# A nanobody against an ArsR-type protein

How do you grip a surface where glutamates, arginines and leucines lie side by side? Nonpolar patches invite burial, but a charge buried without a partner is costly. This is the problem posed by our target, a helix-turn-helix ArsR-type domain-containing protein from Chloroflexota.

Target sequence: MPYSTFPSQRSAAIAHALSHPVRVEIISLLGNTELTVGEITERLARPQANISQHLAILREVNLVEATRDGMSVSYRLSSSAVTTLLELLNQLAKQIPAEGFTRRGRGRRRGSGKGQGQGRRRQE

Starting nanobody: QVQLVESGGGLVQPGGRLRLSCAASGFTDSIALMQWYRQSPGTERELVAAIFILIGSTDYGDSVKGRFTISRDNAKTTVYLEMNSLKPEDTATYYCSATAGRDRYWGRGTQVTVSS

Here is the predicted structure of the unmutated complex.
Amino acid sequence: MPYSTFPSQRSAAIAHALSHPVRVEIISLLGNTELTVGEITERLARPQANISQHLAILREVNLVEATRDGMSVSYRLSSSAVTTLLELLNQLAKQIPAEGFTRRGRGRRRGSGKGQGQGRRRQE
Amino acid sequence: QVQLVESGGGLVQPGGRLRLSCAASGFTDSIALMQWYRQSPGTERELVAAIFILIGSTDYGDSVKGRFTISRDNAKTTVYLEMNSLKPEDTATYYCSATAGRDRYWGRGTQVTVSS
């Protein structure tokens, strides 16, 4: 078999768009409803410019769609399959031992590199 | 008919602990996000902790990180805030919030007072 058995460029682009915690939060928040950038920003308590940047990344791969909602623009998921994929990723994460994710020491602060106060995987 | 009912507030000494509960009922849409906020007189409401119900991830305000823990029951209809090493600065009314569908809902709040 040729080496072309790897996922297509399309599948890889979608997986890459899902590889940031904030984008996972946005997808989880949207679910099967619509929210404006302002509503997402308020719920996640993150800067609007940051949320807009992540929405643009999701929109570029067509994981979200924008529609007019009165005087503003609302976002929704393009397919419920995105939510199903996240559920499967959560199931997979539960099967993989958390011990291998975090080194012996207590703190991710020991060389983990997340100095901004926003964690990737907050355990608490 | 949607309700968020907080409980577990009270008076506690500095260094003490409390456990708040927020029971959600009457929701027809799935709850995506539950949060704890707090507010002292004369201040803006402050996000304390958040949990994303589907994925289970959590986030905390800088002033409570390492001392407070948000969690949920197996039915995902009640969230808890375990508050340890309480300080007088933690004195506030604590509010539960839920995002379900397009709407955001608030409970009535429960008072936490930390004083000697």

Numbering runs sequentially along each chain, with no antibody scheme, and mutations always belong to the binder. All structures and binding changes here are computed, not measured. Each design is built on the best design so far and compared with it.

## The CDR1 and CDR2 contacts

Problem: Would L33Y/I55S/T58Y/G101Q be worth keeping for binding?

Solution: No, predicted binding declines sharply. In CDR1, L33 rests against target L29 and R43, and in CDR2, I55 meets target V24 and N90. Tyrosine may crowd the first site while serine underfills the second. T58 and G101 make little or no contact. The variant has no reliable pose, so these explanations remain inferences.

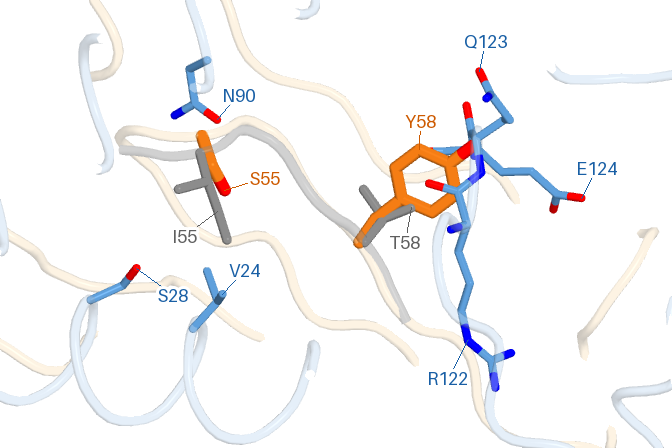
I55S and T58Y on the earlier pose near target V24, S28 and N90, with old side chains gray, new ones orange and target residues blue. Here and below, any dashes link polar atoms that lie close in one sampled model; the text goes by what most predictions agree on, which may be fewer bonds.

Problem: Does D59Y/T99K weaken the interaction?

Solution: Yes, it is predicted to weaken greatly. D59 in CDR2 forms a salt bridge with target R46, while T99 in CDR3 touches target L29 and hydrogen-bonds to R43. Lysine could bring a positive charge uncomfortably near that arginine, though no dependable pose emerges to confirm it.

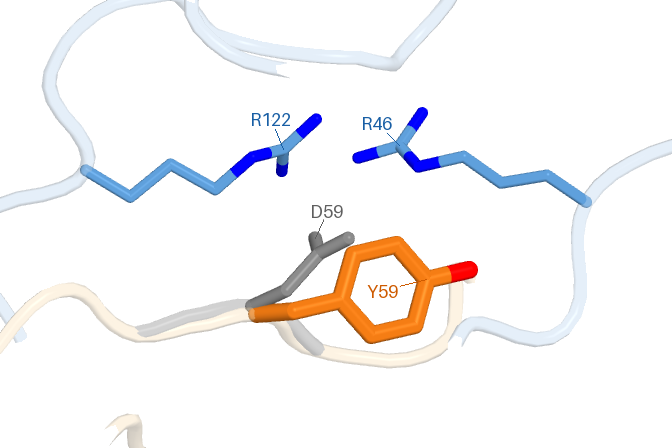
D59Y on the earlier pose, with target R46 and R122.

## CDR3 and the acidic patch

Problem: Would you expect L33M/Q35D/F52R/R102H to destabilise the complex?

Solution: Yes, the model predicts severe destabilisation and cannot place the binder with confidence. R102 in CDR3 pairs with target E39 and D69, lies against L35 and hydrogen-bonds to S74. Histidine is shorter and mostly neutral. Meanwhile, charges replace F52, which contacts target E25 and L44, and Q35, which bonds to the target's R43 backbone. Any of these could hurt.

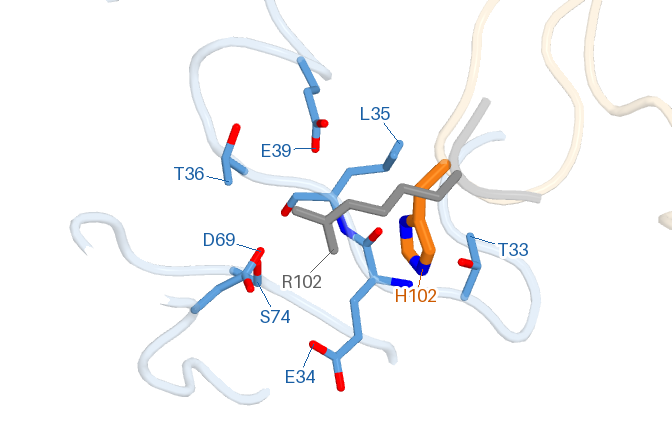
R102H on the earlier pose, with target L35, E39, D69 and S74.

Problem: Does L33F/R102K improve complementarity?

Solution: No, modelled binding is much worse, with no settled pose. Lysine keeps the charge that suits target E39 but offers fewer hydrogen bonds than arginine. Phenylalanine adds bulk beside target L29. We cannot separate the two effects.

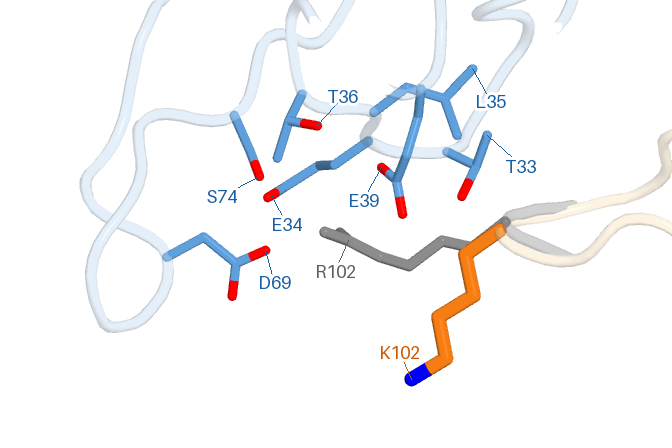
R102K on the earlier pose, with target L35, E39, D69 and S74.

Problem: How would you characterise the outcome of I55V/R102F?

Solution: Predicted binding is badly impaired, and the pose is uncertain. Valine trims the side chain that meets target V24. Phenylalanine could still cover target L35, but it cannot form salt bridges with E39 or D69.

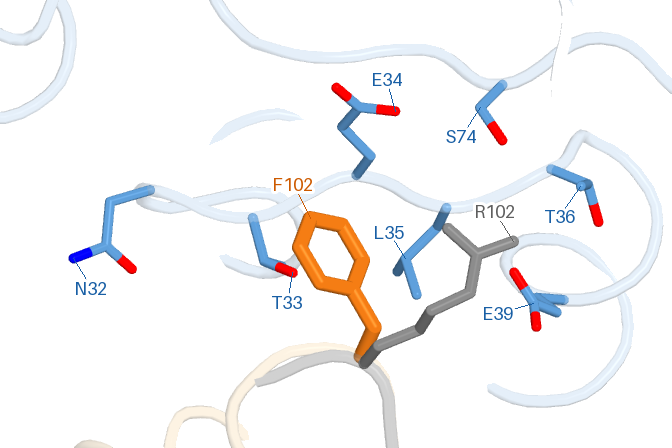
R102F on the earlier pose, with target L35, E39 and S74.

Problem: Can you tell me whether G101D/R104Y binds more tightly or more loosely than the best design so far?

Solution: Far more loosely, by prediction, and without a trustworthy pose. Tyrosine gives up the R104 salt bridge to target E42. G101 only brushes target T33 and L35, but aspartate may stiffen CDR3 and adds negative charge near an acidic surface.

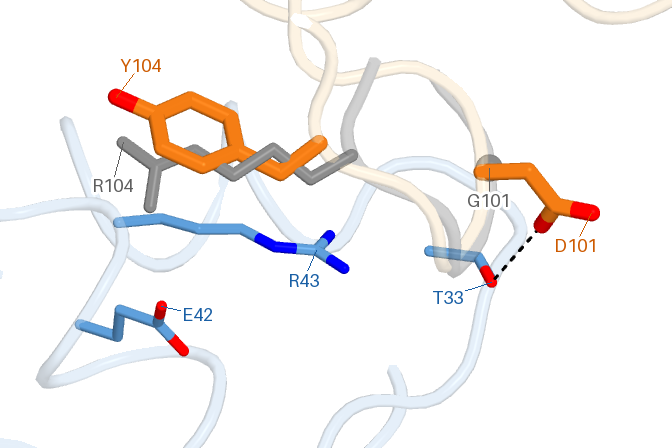
R104Y and G101D, with target T33, E42 and R43.

Problem: If L54E/D59F/T99V/R102L were adopted, would binding benefit?

Solution: No, computed binding falls steeply and no clear pose remains. L54 in CDR2 lies against target E87, so glutamate there risks repulsion. The other mutations remove polar groups that partner target R46, R43 and E39.

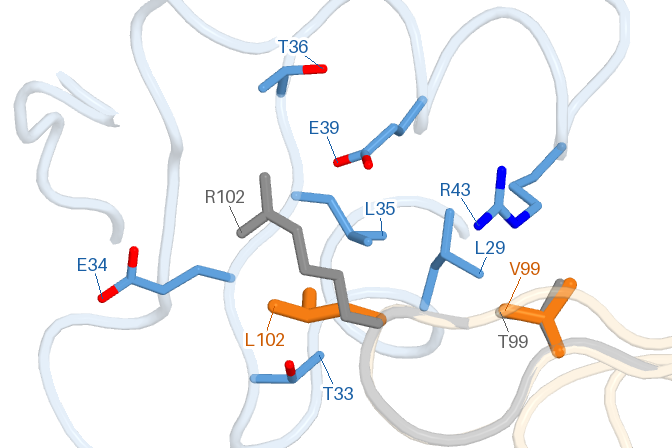
R102L and T99V on the earlier pose, with target L29, L35, E39 and R43.

Problem: Does I55F/R102L weaken the interaction?

Solution: Yes, the predicted loss is large, and the binder's placement is unresolved. Leucine offers no charge to target E39 and D69, and phenylalanine may be too big beside V24. An uncharged position 102 is a recurring suspect, but it always comes with other mutations.

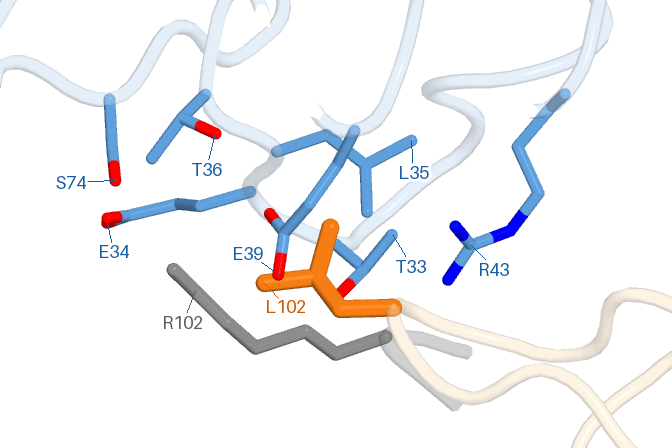
R102L on the earlier pose, with target L35, E39 and R43.

## The helical face around L29 and R43

Problem: Would you expect F52Y/G101K to destabilise the complex?

Solution: Yes, it is likely much less stable, and the model finds no convincing pose. Tyrosine adds a hydroxyl to the ring lying against target E25 and L44, where it may lack room or a partner. Lysine at 101 sacrifices glycine's flexibility.

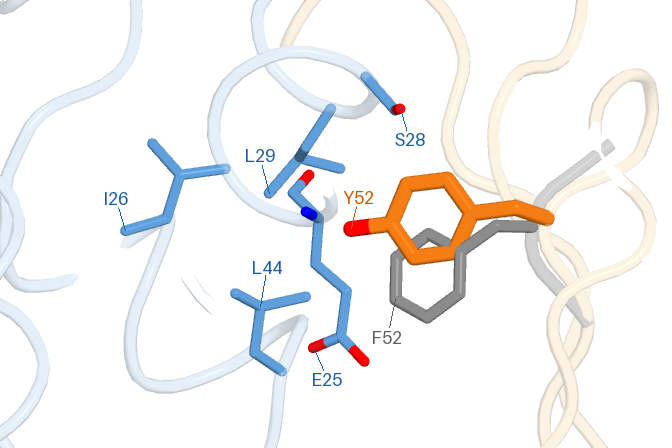
F52Y on the earlier pose, with target E25, S28, L29 and L44.

Problem: Does A32V/I55V/T99H/R102L improve complementarity?

Solution: No, predicted binding worsens greatly, leaving the pose undetermined. A32 in CDR1 already touches target L29 and may have no space to grow. The variant also shortens I55, replaces the threonine bonded to target R43, and removes the charge facing E39.

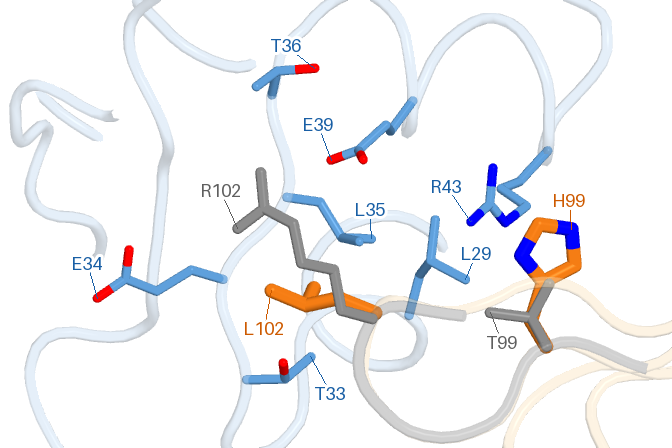
R102L and T99H on the earlier pose, with target L29, L35, E39 and R43.

Problem: How would you characterise the outcome of A32W/F52R/T58R/R102K?

Solution: Modelled binding is severely impaired, with no credible pose. Position 102 stays positive, and T58 has no lasting contact to lose. The likelier troubles are a tryptophan pressed against target L29 and an arginine replacing the ring beside L44.

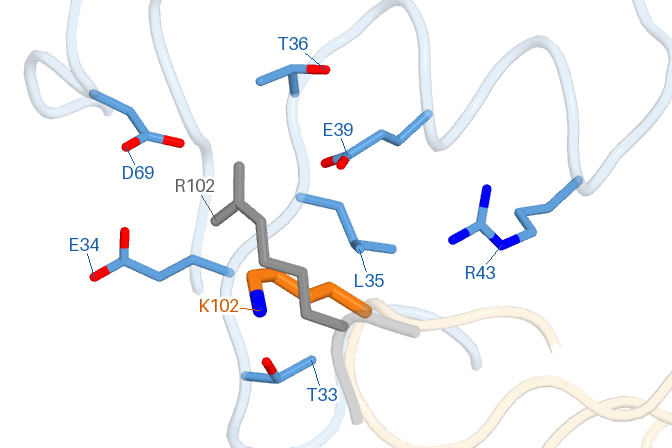
R102K on the earlier pose, with target L35, E39, R43 and D69.

Problem: Does D29S/T99N/D103E/R104Q bind more tightly or more loosely?

Solution: Much more loosely, the model predicts, and it cannot settle on a pose. Binder D29 and D103 hardly engage the target. Glutamine at 104 forfeits the salt bridge to target E42, and asparagine at 99 offers less nonpolar surface to L29.

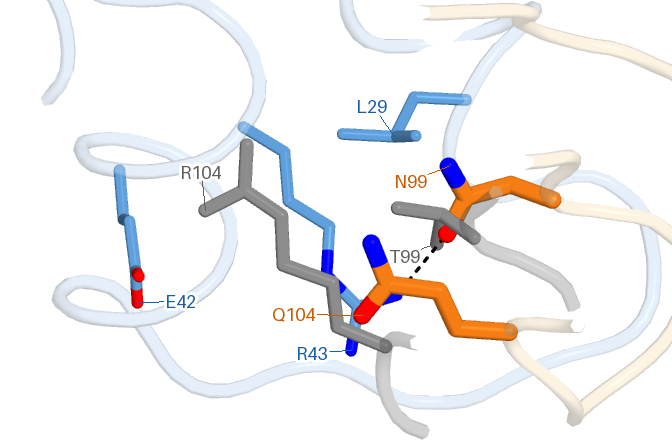
T99N and R104Q, with target L29, E42 and R43.

Problem: Would S57D/D59N/T99W/R102K be worth keeping for binding?

Solution: Yes, predicted binding improves, and this becomes the best design so far. W99 trades threonine's hydrogen bond and its contact with target L29 for packing against E42 and R43. A broad ring suits the long stems of those side chains. K102 keeps the salt bridge to target E39 and the backbone bond to R43, though it loses D69 and S74.

The pose shifts: the G101 backbone now bonds to target R43, Q35 loses its bond there, and R104 moves away from that like charge. I55 gains contact with target E25. Not everything looks favorable, since N59 gives up the salt bridge to target R46 and D57 lies against the similarly charged E25. The gain belongs to the whole set, which also shows that lysine can serve at 102.

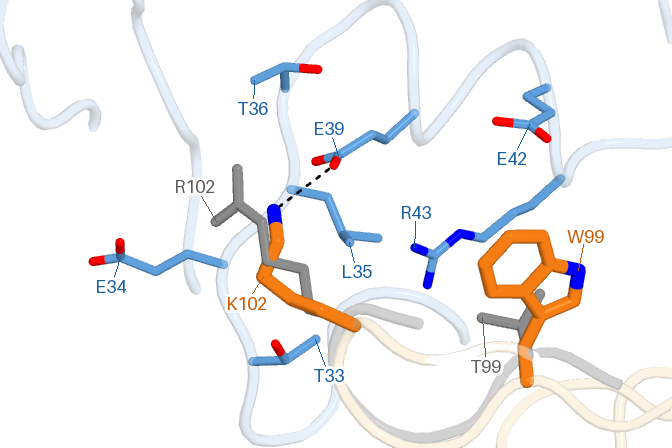
R102K and T99W, with target L35, E39, E42 and R43.

## CDR2 and the neighboring CDR1 contacts

Problem: Does A32Y/T58Y weaken the interaction?

Solution: Yes, it weakens greatly in the prediction. Y32 keeps contact with target L29, reaches N32 and hydrogen-bonds to R43, while Y58 finds no steady partner. But the binder shifts, so L54 loses target L86 and its backbone bond to N90, and I55 loses V24. New contacts in one loop apparently fail to repay losses in another.

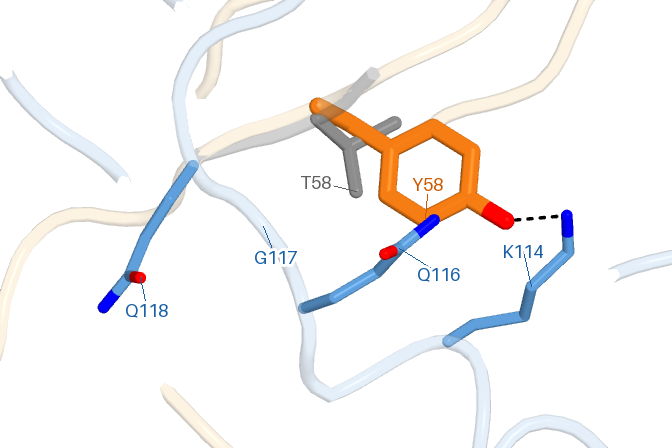
T58Y, with the old binder laid onto the new pose, near target K114, Q116 and Q118.

Problem: Would you expect F52W/L54M/G101S/R104L to destabilise the complex?

Solution: Yes, strong destabilisation is predicted, with no reliable pose. Tryptophan may overfill the space by target E25 and L44, and methionine reshapes the contact with S28, L86 and E87. Serine could disturb the G101 backbone bond to target R43. R104 only grazes target E42 at this stage.

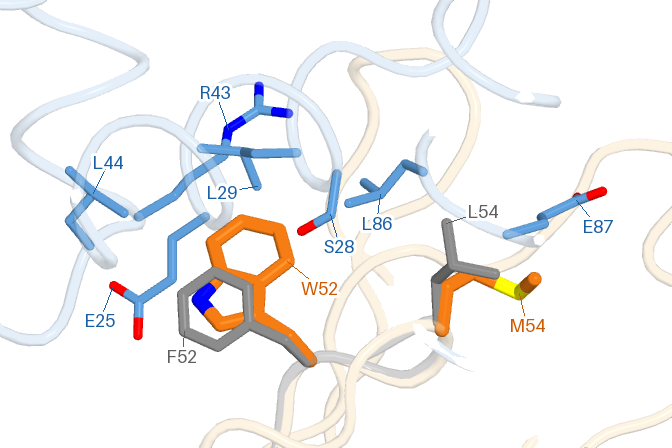
F52W and L54M on the earlier pose, with target E25, S28, L44, L86 and E87.

Problem: Does L54N/D57S/N59D/W99N improve complementarity?

Solution: No, computed binding is far worse. N54 keeps the backbone bond to target N90 but loses leucine's packing, and S57 scarcely reaches E25. D59 regains target R46, though it also approaches the like charge of E25. N99 bonds to target R43 but gives up E42. As the pose moves, A32 leaves target L29, and I55 exchanges V24 and E25 for N90. Added polar bonds seem a poor substitute for the lost packing.

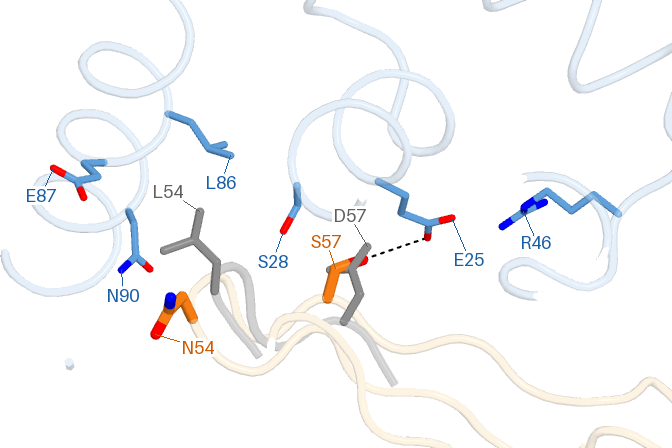
L54N and D57S, with target E25, S28, L86, E87 and N90.

Problem: How would you characterise the outcome of L54N/D57S?

Solution: Predicted binding is impaired, though less than in the previous design, which suggests that N59D/W99N adds damage of its own. In a shifted pose, N54 only skims target N90, losing the backbone bond and the packing against S28, L86 and E87. S57 removes a possible repulsion with target E25, but most of the contact goes too.

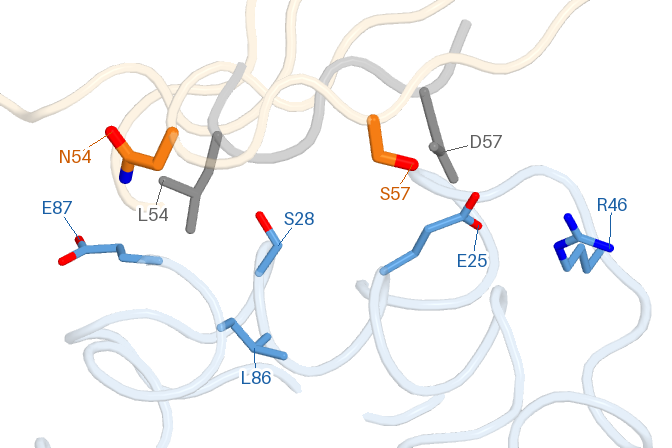
L54N and D57S, with target E25, S28, L86 and E87.

Problem: Does Q35Y/D103K bind more tightly or more loosely?

Solution: More tightly, according to the model, so we keep both mutations. Q35, at the end of CDR1, has only a glancing contact with target R43. Y35 hydrogen-bonds to that residue's backbone and lies against R43 and A45, while L33 loses its R43 contact as the pose adjusts. Position 103 has no stable contact before or after. Tyrosine is thus the likelier cause, although the charge reversal could act at a distance.

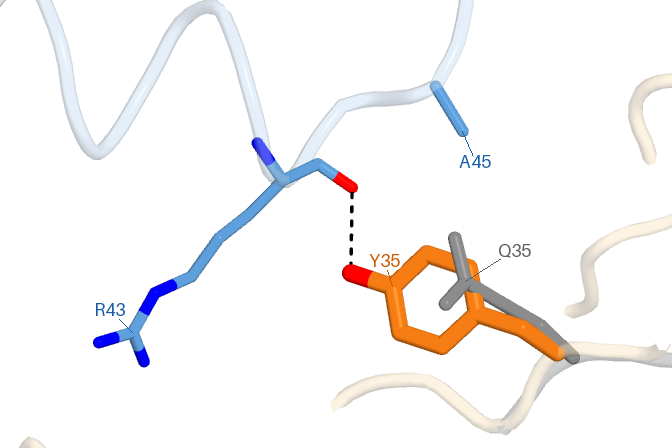
Q35Y, with target R43 and A45.

## The whole interface

The best design overall carries Q35Y/S57D/D59N/T99W/R102K/D103K. It is predicted to bind far better than the starting nanobody, with a confidently modelled interface.

Final nanobody: QVQLVESGGGLVQPGGRLRLSCAASGFTDSIALMYWYRQSPGTERELVAAIFILIGDTNYGDSVKGRFTISRDNAKTTVYLEMNSLKPEDTATYYCSAWAGKKRYWGRGTQVTVSS

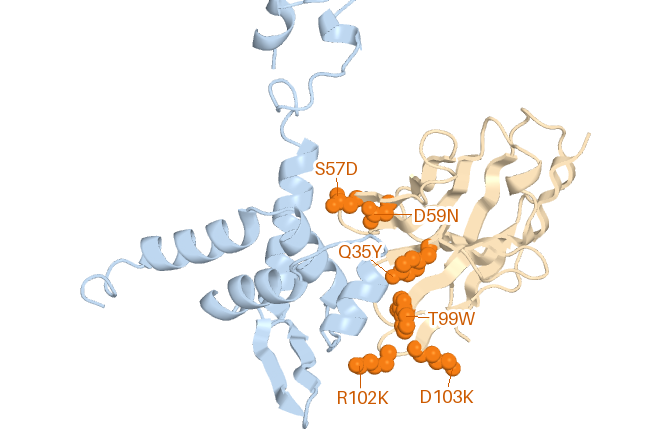
The final complex, with the target pale blue, the binder pale orange and side chains that differ from the start as orange spheres.

What does this target want? The predictions favor surrounding its R43 with aromatic side chains at binder positions 35 and 99, plus a backbone bond from G101. They favor positive charges at 102 and 104, facing target E39 and E42. On the helices they favor nonpolar packing: a small A32 against target L29, F52 against E25 and L44, L54 against L86 and E87, and I55 against V24, E25 and L86. Binder N59 adds a hydrogen bond to the target's L44 backbone.

The predictions argue against enlarging 32, replacing F52 or G101, making 54 or 55 polar, and removing the charge at 102 or 104. All of these come from combined mutations, so they are cautions about each position, not proof. Above all, the predictions disfavor gaining a polar contact at the price of the packing around CDR2.